Student: The target is a bacterial DUF4911 domain-containing protein: MSIMRSDVLYLRLARAEVAFFRFLLEACDGLAMFTSLGADQAGREVLCLRFAPGARAEVLRMLDGCAPNCTPKVLA

The starting nanobody, numbered sequentially along its chain, is: QVQLVESGGALVQPGGSLRLSCAASGFTFDDYIMRWYRQAPGKEREWVAAIIIPINIKTYEDSVKGRFTISRDDARNTVYLQMNSLKPEDTAVYYCAAVNSSHISENYGEEDFDHWGQGTQVTVSS

Co-folded model of the target and the binder:
């Protein structure tokens, strides 16, 4: 069975920042995609960010560079 | 084979409380998202609450926030829905559903969930 492995990060960010984060990912030429899992009790959006296993370091660098326009918190 | 079995549905008065259980077998929770759904007669099934097991994050549909709490007991491989301040509009069949988090689609919704229980009836009536 050939399985394309993807790595996963869970993120939390303000709902107002989700549109910008989607725009940022679209500019990254297929580096990652996310799925919204809904909001936590504080109203912050929780995302499941998926990417190829070899892209993890690049994804983490992209997340570090999001400030000041958005501040995603990596949960795991 | 994966199985989900809901229990705990009952007739309860408005303002009352009830706890639903979803016992899982055939898989471990560790990479799963578990959701409670409900369906009232003549209405579409709707999402109620979820727990994202890998990160222990709980999410809720707006109409139940502050009244319902999702939780888990790993020793019993069971997910719970504690329902407080129940209202007649909470009357529905409640379903437990599960999906491996690596298998969700970009449009994350009911169709992504591979495993469903049979449902348990909750009736809130004076």
């Amino acid at each position: 069975m050939s399985i394309m492995r993807s790595d996963v990060l869970y993120l939390r960010l303000a709902r107002a920042e989700v549109a910008f984060f989607r725009f940022l990912l679209e500019a990254c030429d297929g580096l990652a995609m996310f799925t919204s899992l809904g909001a936590d009790q504080a109203g912050r959006e929780v995302l499941c960010l998926r990417f190829a296993p070899g892209a993890r370091a690049e994804v983490l660098r992209m997340l570090d560079g999001c400030a000041p326009n958005c501040t995603p918190k990596v949960l795991a | 084979q994966v199985q989900l079995v809901e229990s705990g549905g009952a007739l309860v008065q408005p303002g009352g409380s009830l706890r639903l259980s979803c016992a899982a077998s055939g898989f471990t929770f560790d990479d799963y998202i578990m959701r409670w759904y409900r369906q009232a007669p003549g209405k579409e099934r709707e999402w109620v609450a979820a727990i994202i097991i890998p990160i222990n994050i709980k999410t809720y549909e707006d109409s139940v926030k502050g009244r319902f709490t999702i939780s888990r007991d790993d020793a019993r491989n069971t997910v719970y829905l504690q329902m407080n301040s129940l209202k007649p509009e909470d009357t529905a069949v409640y379903y437990c559903a599960a999906v491996n988090s690596s298998h969700i689609s970009e449009n994350y919704g009911e169709e992504d969930f591979d495993h469903w229980g049979q449902g348990t009836q909750v009736t809130v009536s004076s």

Tutor: Every structure and binding outcome here is a prediction, with no measurement behind it.

Student: Should I expect arginine in place of the binder's Ile57 to leave binding intact, or change it?

Tutor: Leave it intact, by prediction. This CDR2 residue trades contact with the target's Leu75 for contact with Val46 and a hydrogen bond to the Ala39 backbone. The pose shifts and the binder's Thr59 and Tyr60 lose contacts, perhaps cancelling any gain. The start remains our reference, the best design so far.

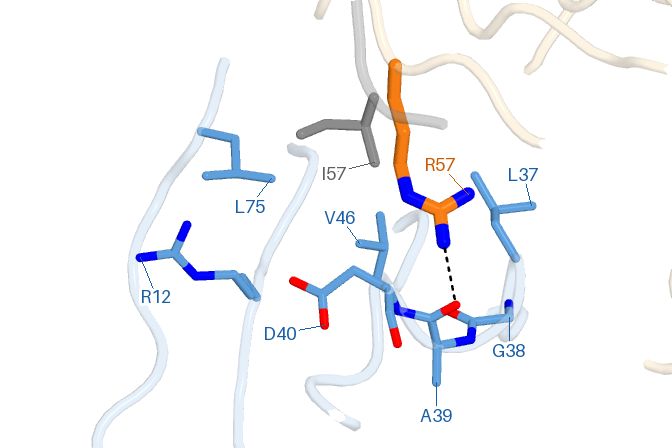
Arginine in place of Ile57 near target Ala39, Val46 and Leu75, with the old side chain gray, the new orange and target residues blue. Each close-up shows one of several predicted models, with close polar atoms joined by dashes; only those that persist from model to model count as bonds in the text.

Student: Is leucine in place of Ile104, in CDR3, harmful or helpful?

Tutor: Helpful, as modelled, and this candidate becomes the reference. Both residues lie against the target's Thr35 and Cys48 and make a backbone hydrogen bond with Arg50. Leucine branches farther from the backbone, which may fit better. The binder's Ser101 also gains packing against target Tyr10.

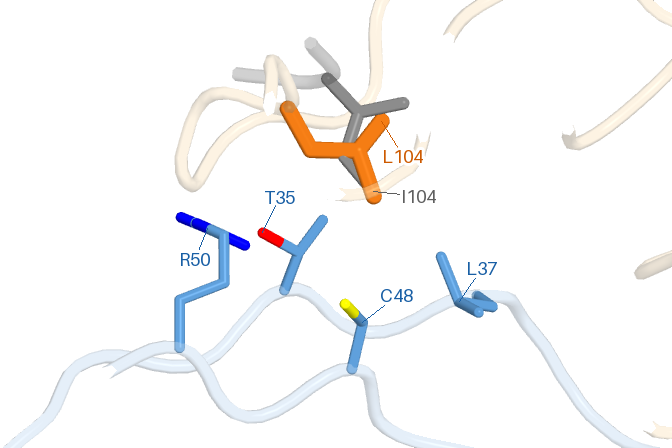
Leucine in place of Ile104, with target Thr35, Cys48 and Arg50.

Student: Would valine in place of Ile52, in CDR2, be a gain or a loss?

Tutor: Neither one is predicted, so isoleucine stays. Valine still reaches the target's Tyr10 and Leu37, suggesting that the extra carbon is dispensable.

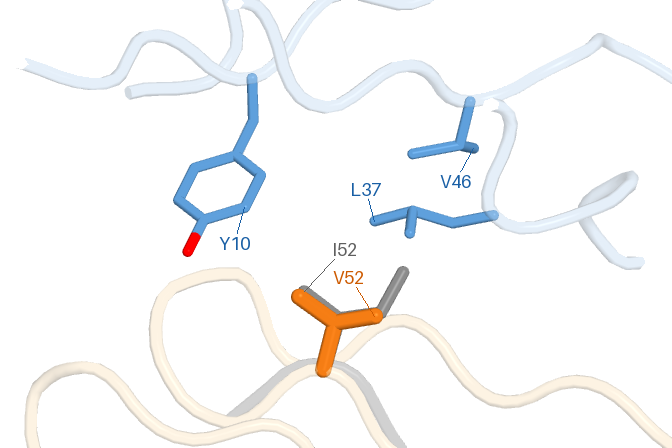
Valine in place of Ile52, with target Tyr10 and Leu37.

Student: With glutamine in place of Leu104, would the complex be more or less stable?

Tutor: Far less stable, by computation. No reliable binding arrangement emerges. A polar amide is probably a poor substitute for leucine's hydrocarbon against the target's Thr35 and Cys48.

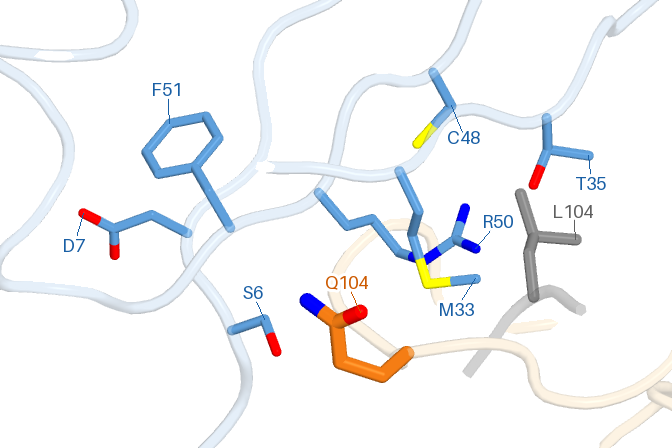
Glutamine in place of Leu104, overlaid on the reference pose near target Thr35, Cys48 and Arg50.

Student: Suppose someone put valine in place of Leu104 and serine in place of Glu106. Would that be an upgrade?

Tutor: No, a large predicted downgrade, with no trustworthy pose. Valine may be too short for leucine's site, and serine may lose glutamate's contact with target Met33. Either mutation could be responsible.

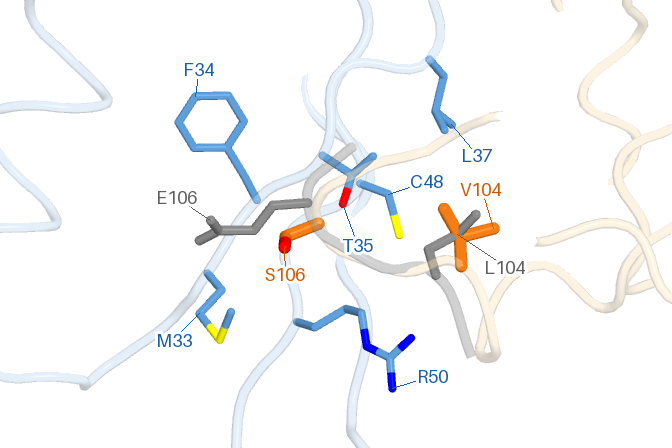
Valine in place of Leu104 and serine in place of Glu106, with target Met33, Thr35 and Cys48.

Student: Should I expect glutamate in place of Leu104 to change binding?

Tutor: Yes, much for the worse in the prediction, which cannot place the binder with confidence. Although the target's positive Arg50 is nearby, burying a charge where leucine sits is probably too costly.

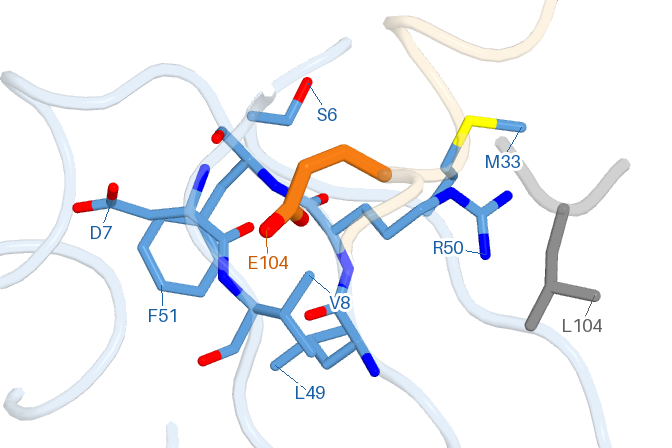
Glutamate in place of Leu104, overlaid on the reference pose near target Met33 and Arg50.

Student: Is tryptophan in place of both Ile52 and Pro54 harmful or helpful?

Tutor: Very harmful, as computed. In the reference, both residues touch the target's Tyr10, and isoleucine also meets Leu37. Two bulky rings may crowd that surface, but there is no dependable pose to check, and their effects cannot be separated.

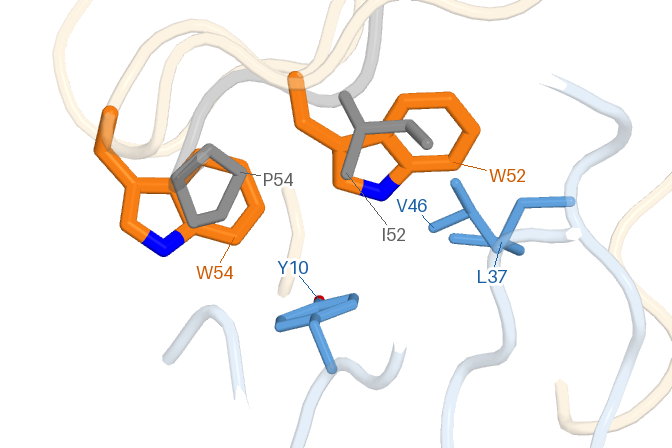
Tryptophan in place of Ile52 and Pro54, with target Tyr10 and Leu37.

Student: Would proline in place of Asn100 be a gain or a loss?

Tutor: A large predicted loss, leaving the binder's placement uncertain. Asparagine only grazes the target's Arg5, so contacts hardly explain it. Proline restricts the backbone and may distort CDR3.

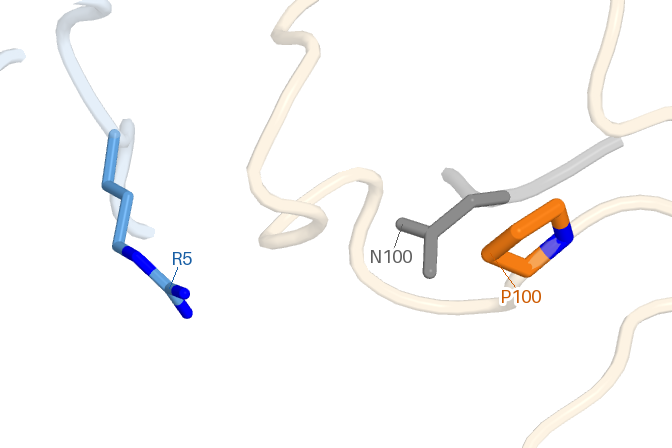
Proline in place of Asn100, with target Arg5.

Student: With arginine in place of Asn100 and aspartate in place of Ser102, would the complex be more or less stable?

Tutor: About equally stable, as modelled, so neither is kept. Arginine, like asparagine, only brushes target Arg5. Aspartate replaces serine's faint contacts with a backbone hydrogen bond to target Arg50, while the binder's Ser101 loses its packing against target Tyr10.

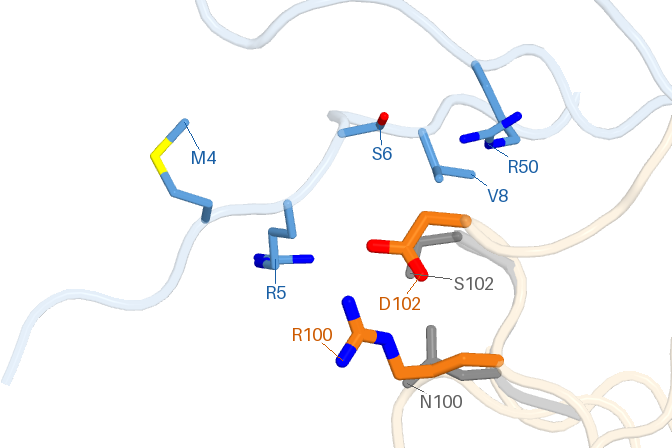
Arginine in place of Asn100 and aspartate in place of Ser102, with target Arg5, Ser6 and Arg50.

Student: Suppose a candidate has phenylalanine in place of Ile57 and leucine in place of Tyr108. Is that an upgrade?

Tutor: Yes, a predicted upgrade, and both mutations join Leu104 in the reference. Where isoleucine meets just the target's Val46, the broad ring also covers Gly38, Ala39 and Asp40. In CDR3, leucine only skims target Thr35 and Leu37, which tyrosine rests against. That points toward phenylalanine, but neither mutation is tested alone.

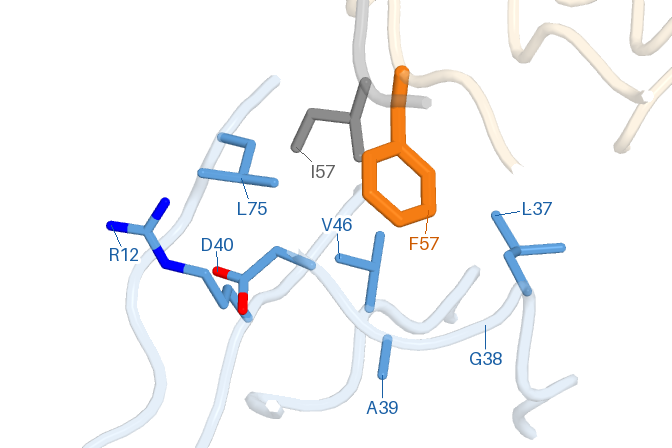
Phenylalanine in place of Ile57, with target Gly38, Ala39, Asp40 and Val46.

Student: Should I expect histidine in place of Leu108 to leave binding intact, or change it?

Tutor: Change it, greatly for the worse, by prediction. Histidine sits more firmly against the target's Thr35 and hydrogen-bonds to the Ser36 backbone, while the binder's Ser101 loses its packing. These contacts do not explain so large a drop.

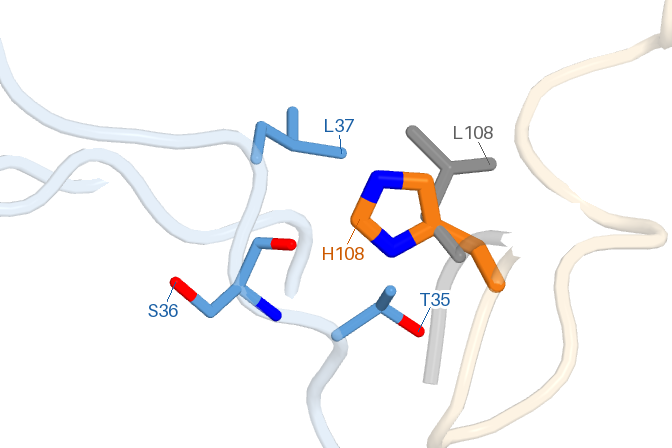
Histidine in place of Leu108, with target Thr35, Ser36 and Leu37.

Student: Is tyrosine in place of Ile52 harmful or helpful?

Tutor: Harmful, as modelled. Tyrosine keeps contact with the target's Leu37 and hydrogen-bonds to its backbone, but both this position and the binder's Ser101 stop packing against target Tyr10. A compact aliphatic side chain seems to fit better.

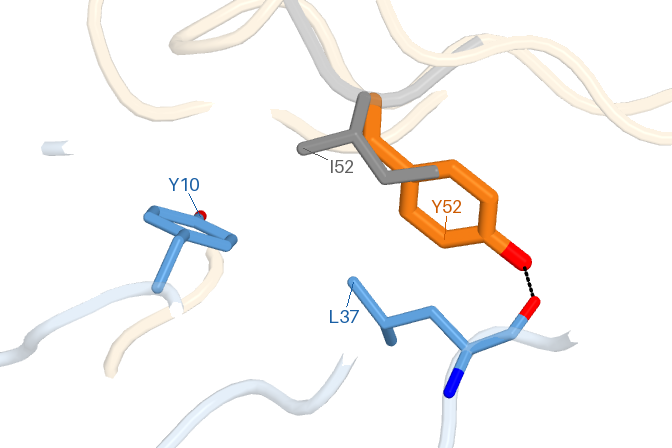
Tyrosine in place of Ile52, with target Tyr10 and Leu37.

Student: Would tyrosine in place of Asn100, with aspartate in place of Ser105, be a gain or a loss?

Tutor: A computed loss. Tyrosine gains contact with the target's Arg5, and aspartate keeps serine's backbone hydrogen bond with target Thr35 while adding one with Arg50. The binder's Ser101 loses its packing, but that also happens in a neutral candidate, so the cause is unclear.

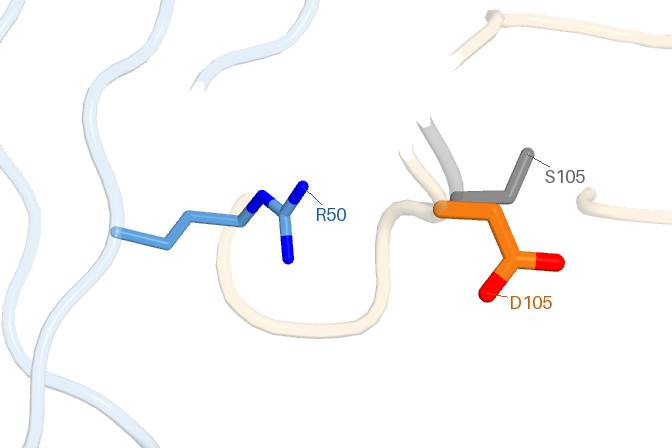
Aspartate in place of Ser105, with target Arg50.

Student: With tyrosine in place of Glu106, would the complex be more or less stable?

Tutor: Less stable, by prediction. In the current reference, this CDR3 glutamate forms a salt bridge with the target's Arg22. Tyrosine hydrogen-bonds to that arginine and lies against it and target Met33, which apparently cannot replace the charge pairing.

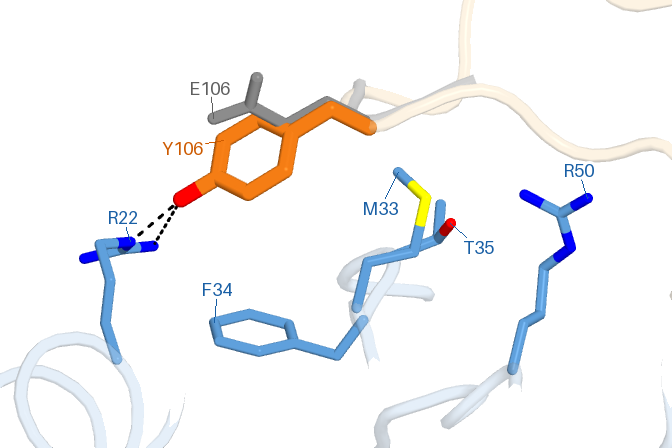
Tyrosine in place of Glu106, with target Arg22 and Met33.

Student: Suppose someone put tryptophan in place of Leu104. Would that be an upgrade?

Tutor: No, a steep predicted downgrade, with no convincing pose. The space by the target's Thr35 and Cys48 probably cannot hold the double ring, so hydrophobicity alone seems insufficient.

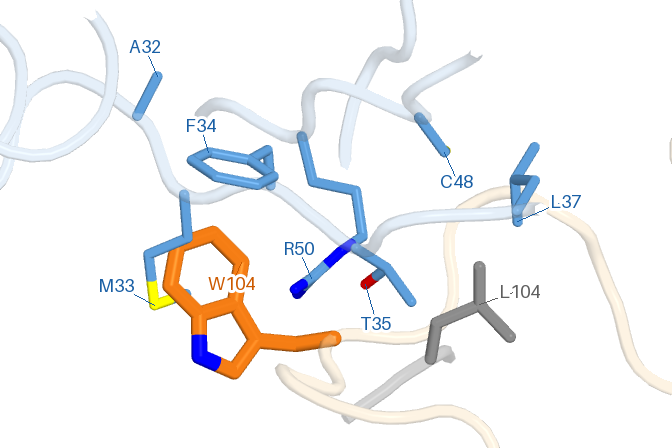
Tryptophan in place of Leu104, overlaid on the reference pose near target Thr35, Cys48 and Arg50.

Student: In this reference, should I expect valine in place of Ile52 to leave binding intact, or change it?

Tutor: Change it for the better, as computed, making this candidate the reference. Valine retains contact with the target's Tyr10 and Leu37, and the binder's Phe57 now reaches that leucine too. The same mutation is neutral in the earlier background with Ile57, so the smaller side chain may help by making room for the ring.

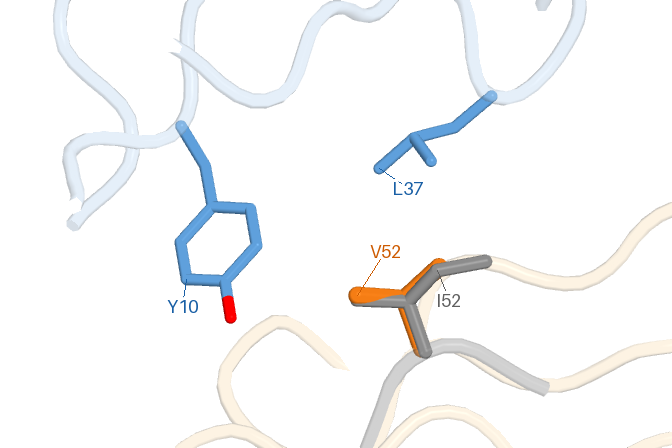
Valine in place of Ile52, with target Tyr10 and Leu37.

Student: Is tyrosine in place of Glu106, together with asparagine in place of Leu108, harmful or helpful?

Tutor: Very harmful, by prediction. The salt bridge to target Arg22 disappears, and tyrosine makes only glancing contacts. Asparagine, like histidine, meets the target's Thr35 and hydrogen-bonds to the Ser36 backbone. The binder's Asp31, Ile33 and Leu104 each lose a contact, suggesting a wider disturbance from the pair.

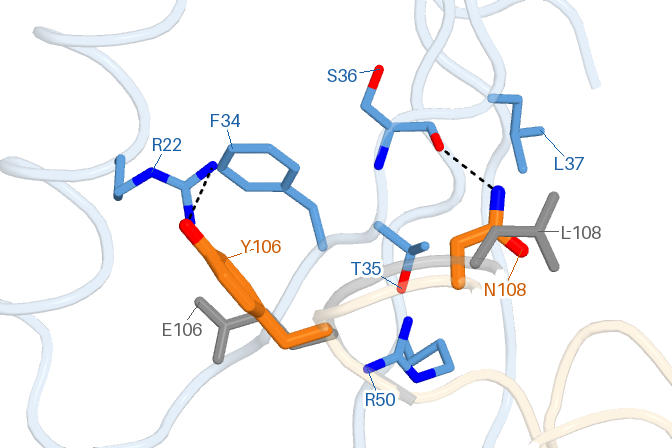
Tyrosine in place of Glu106 and asparagine in place of Leu108, with target Arg22, Thr35 and Ser36.

Student: Which candidate ranks highest overall?

Tutor: The one with Val52, Phe57, Leu104 and Leu108, predicted to bind far better than the start through a confidently modelled interface: QVQLVESGGALVQPGGSLRLSCAASGFTFDDYIMRWYRQAPGKEREWVAAIVIPINFKTYEDSVKGRFTISRDDARNTVYLQMNSLKPEDTAVYYCAAVNSSHLSENLGEEDFDHWGQGTQVTVSS

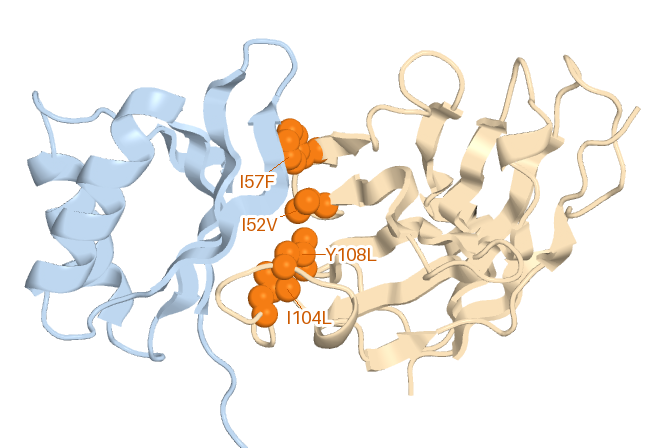
The whole final complex, with the target pale blue, the binder pale orange and side chains that differ from the start as orange spheres.

Student: What does this target want from a binder?

Tutor: The predictions favor closely fitted nonpolar side chains on its strands. In CDR3, that means leucine at 104 against the target's Thr35, Cys48 and Arg50. In CDR2, it means compact valine at 52 against target Tyr10 and Leu37. Phenylalanine at 57, spanning target Leu37 through Asp40 and Val46, is favored together with leucine at 108.

Polar contacts complete the modelled interface: the binder's Glu106 pairs with target Arg22, its Asp31 and Ser101 hydrogen-bond to target Tyr10, and its Leu104 and Ser105 make backbone hydrogen bonds with target Arg50 and Thr35.

The predictions disfavor polar, charged or oversized residues at binder position 104, large aromatics at 52, proline at 100, histidine at 108 and giving up the negative charge at 106. They seem to reward fit more than added hydrogen bonds.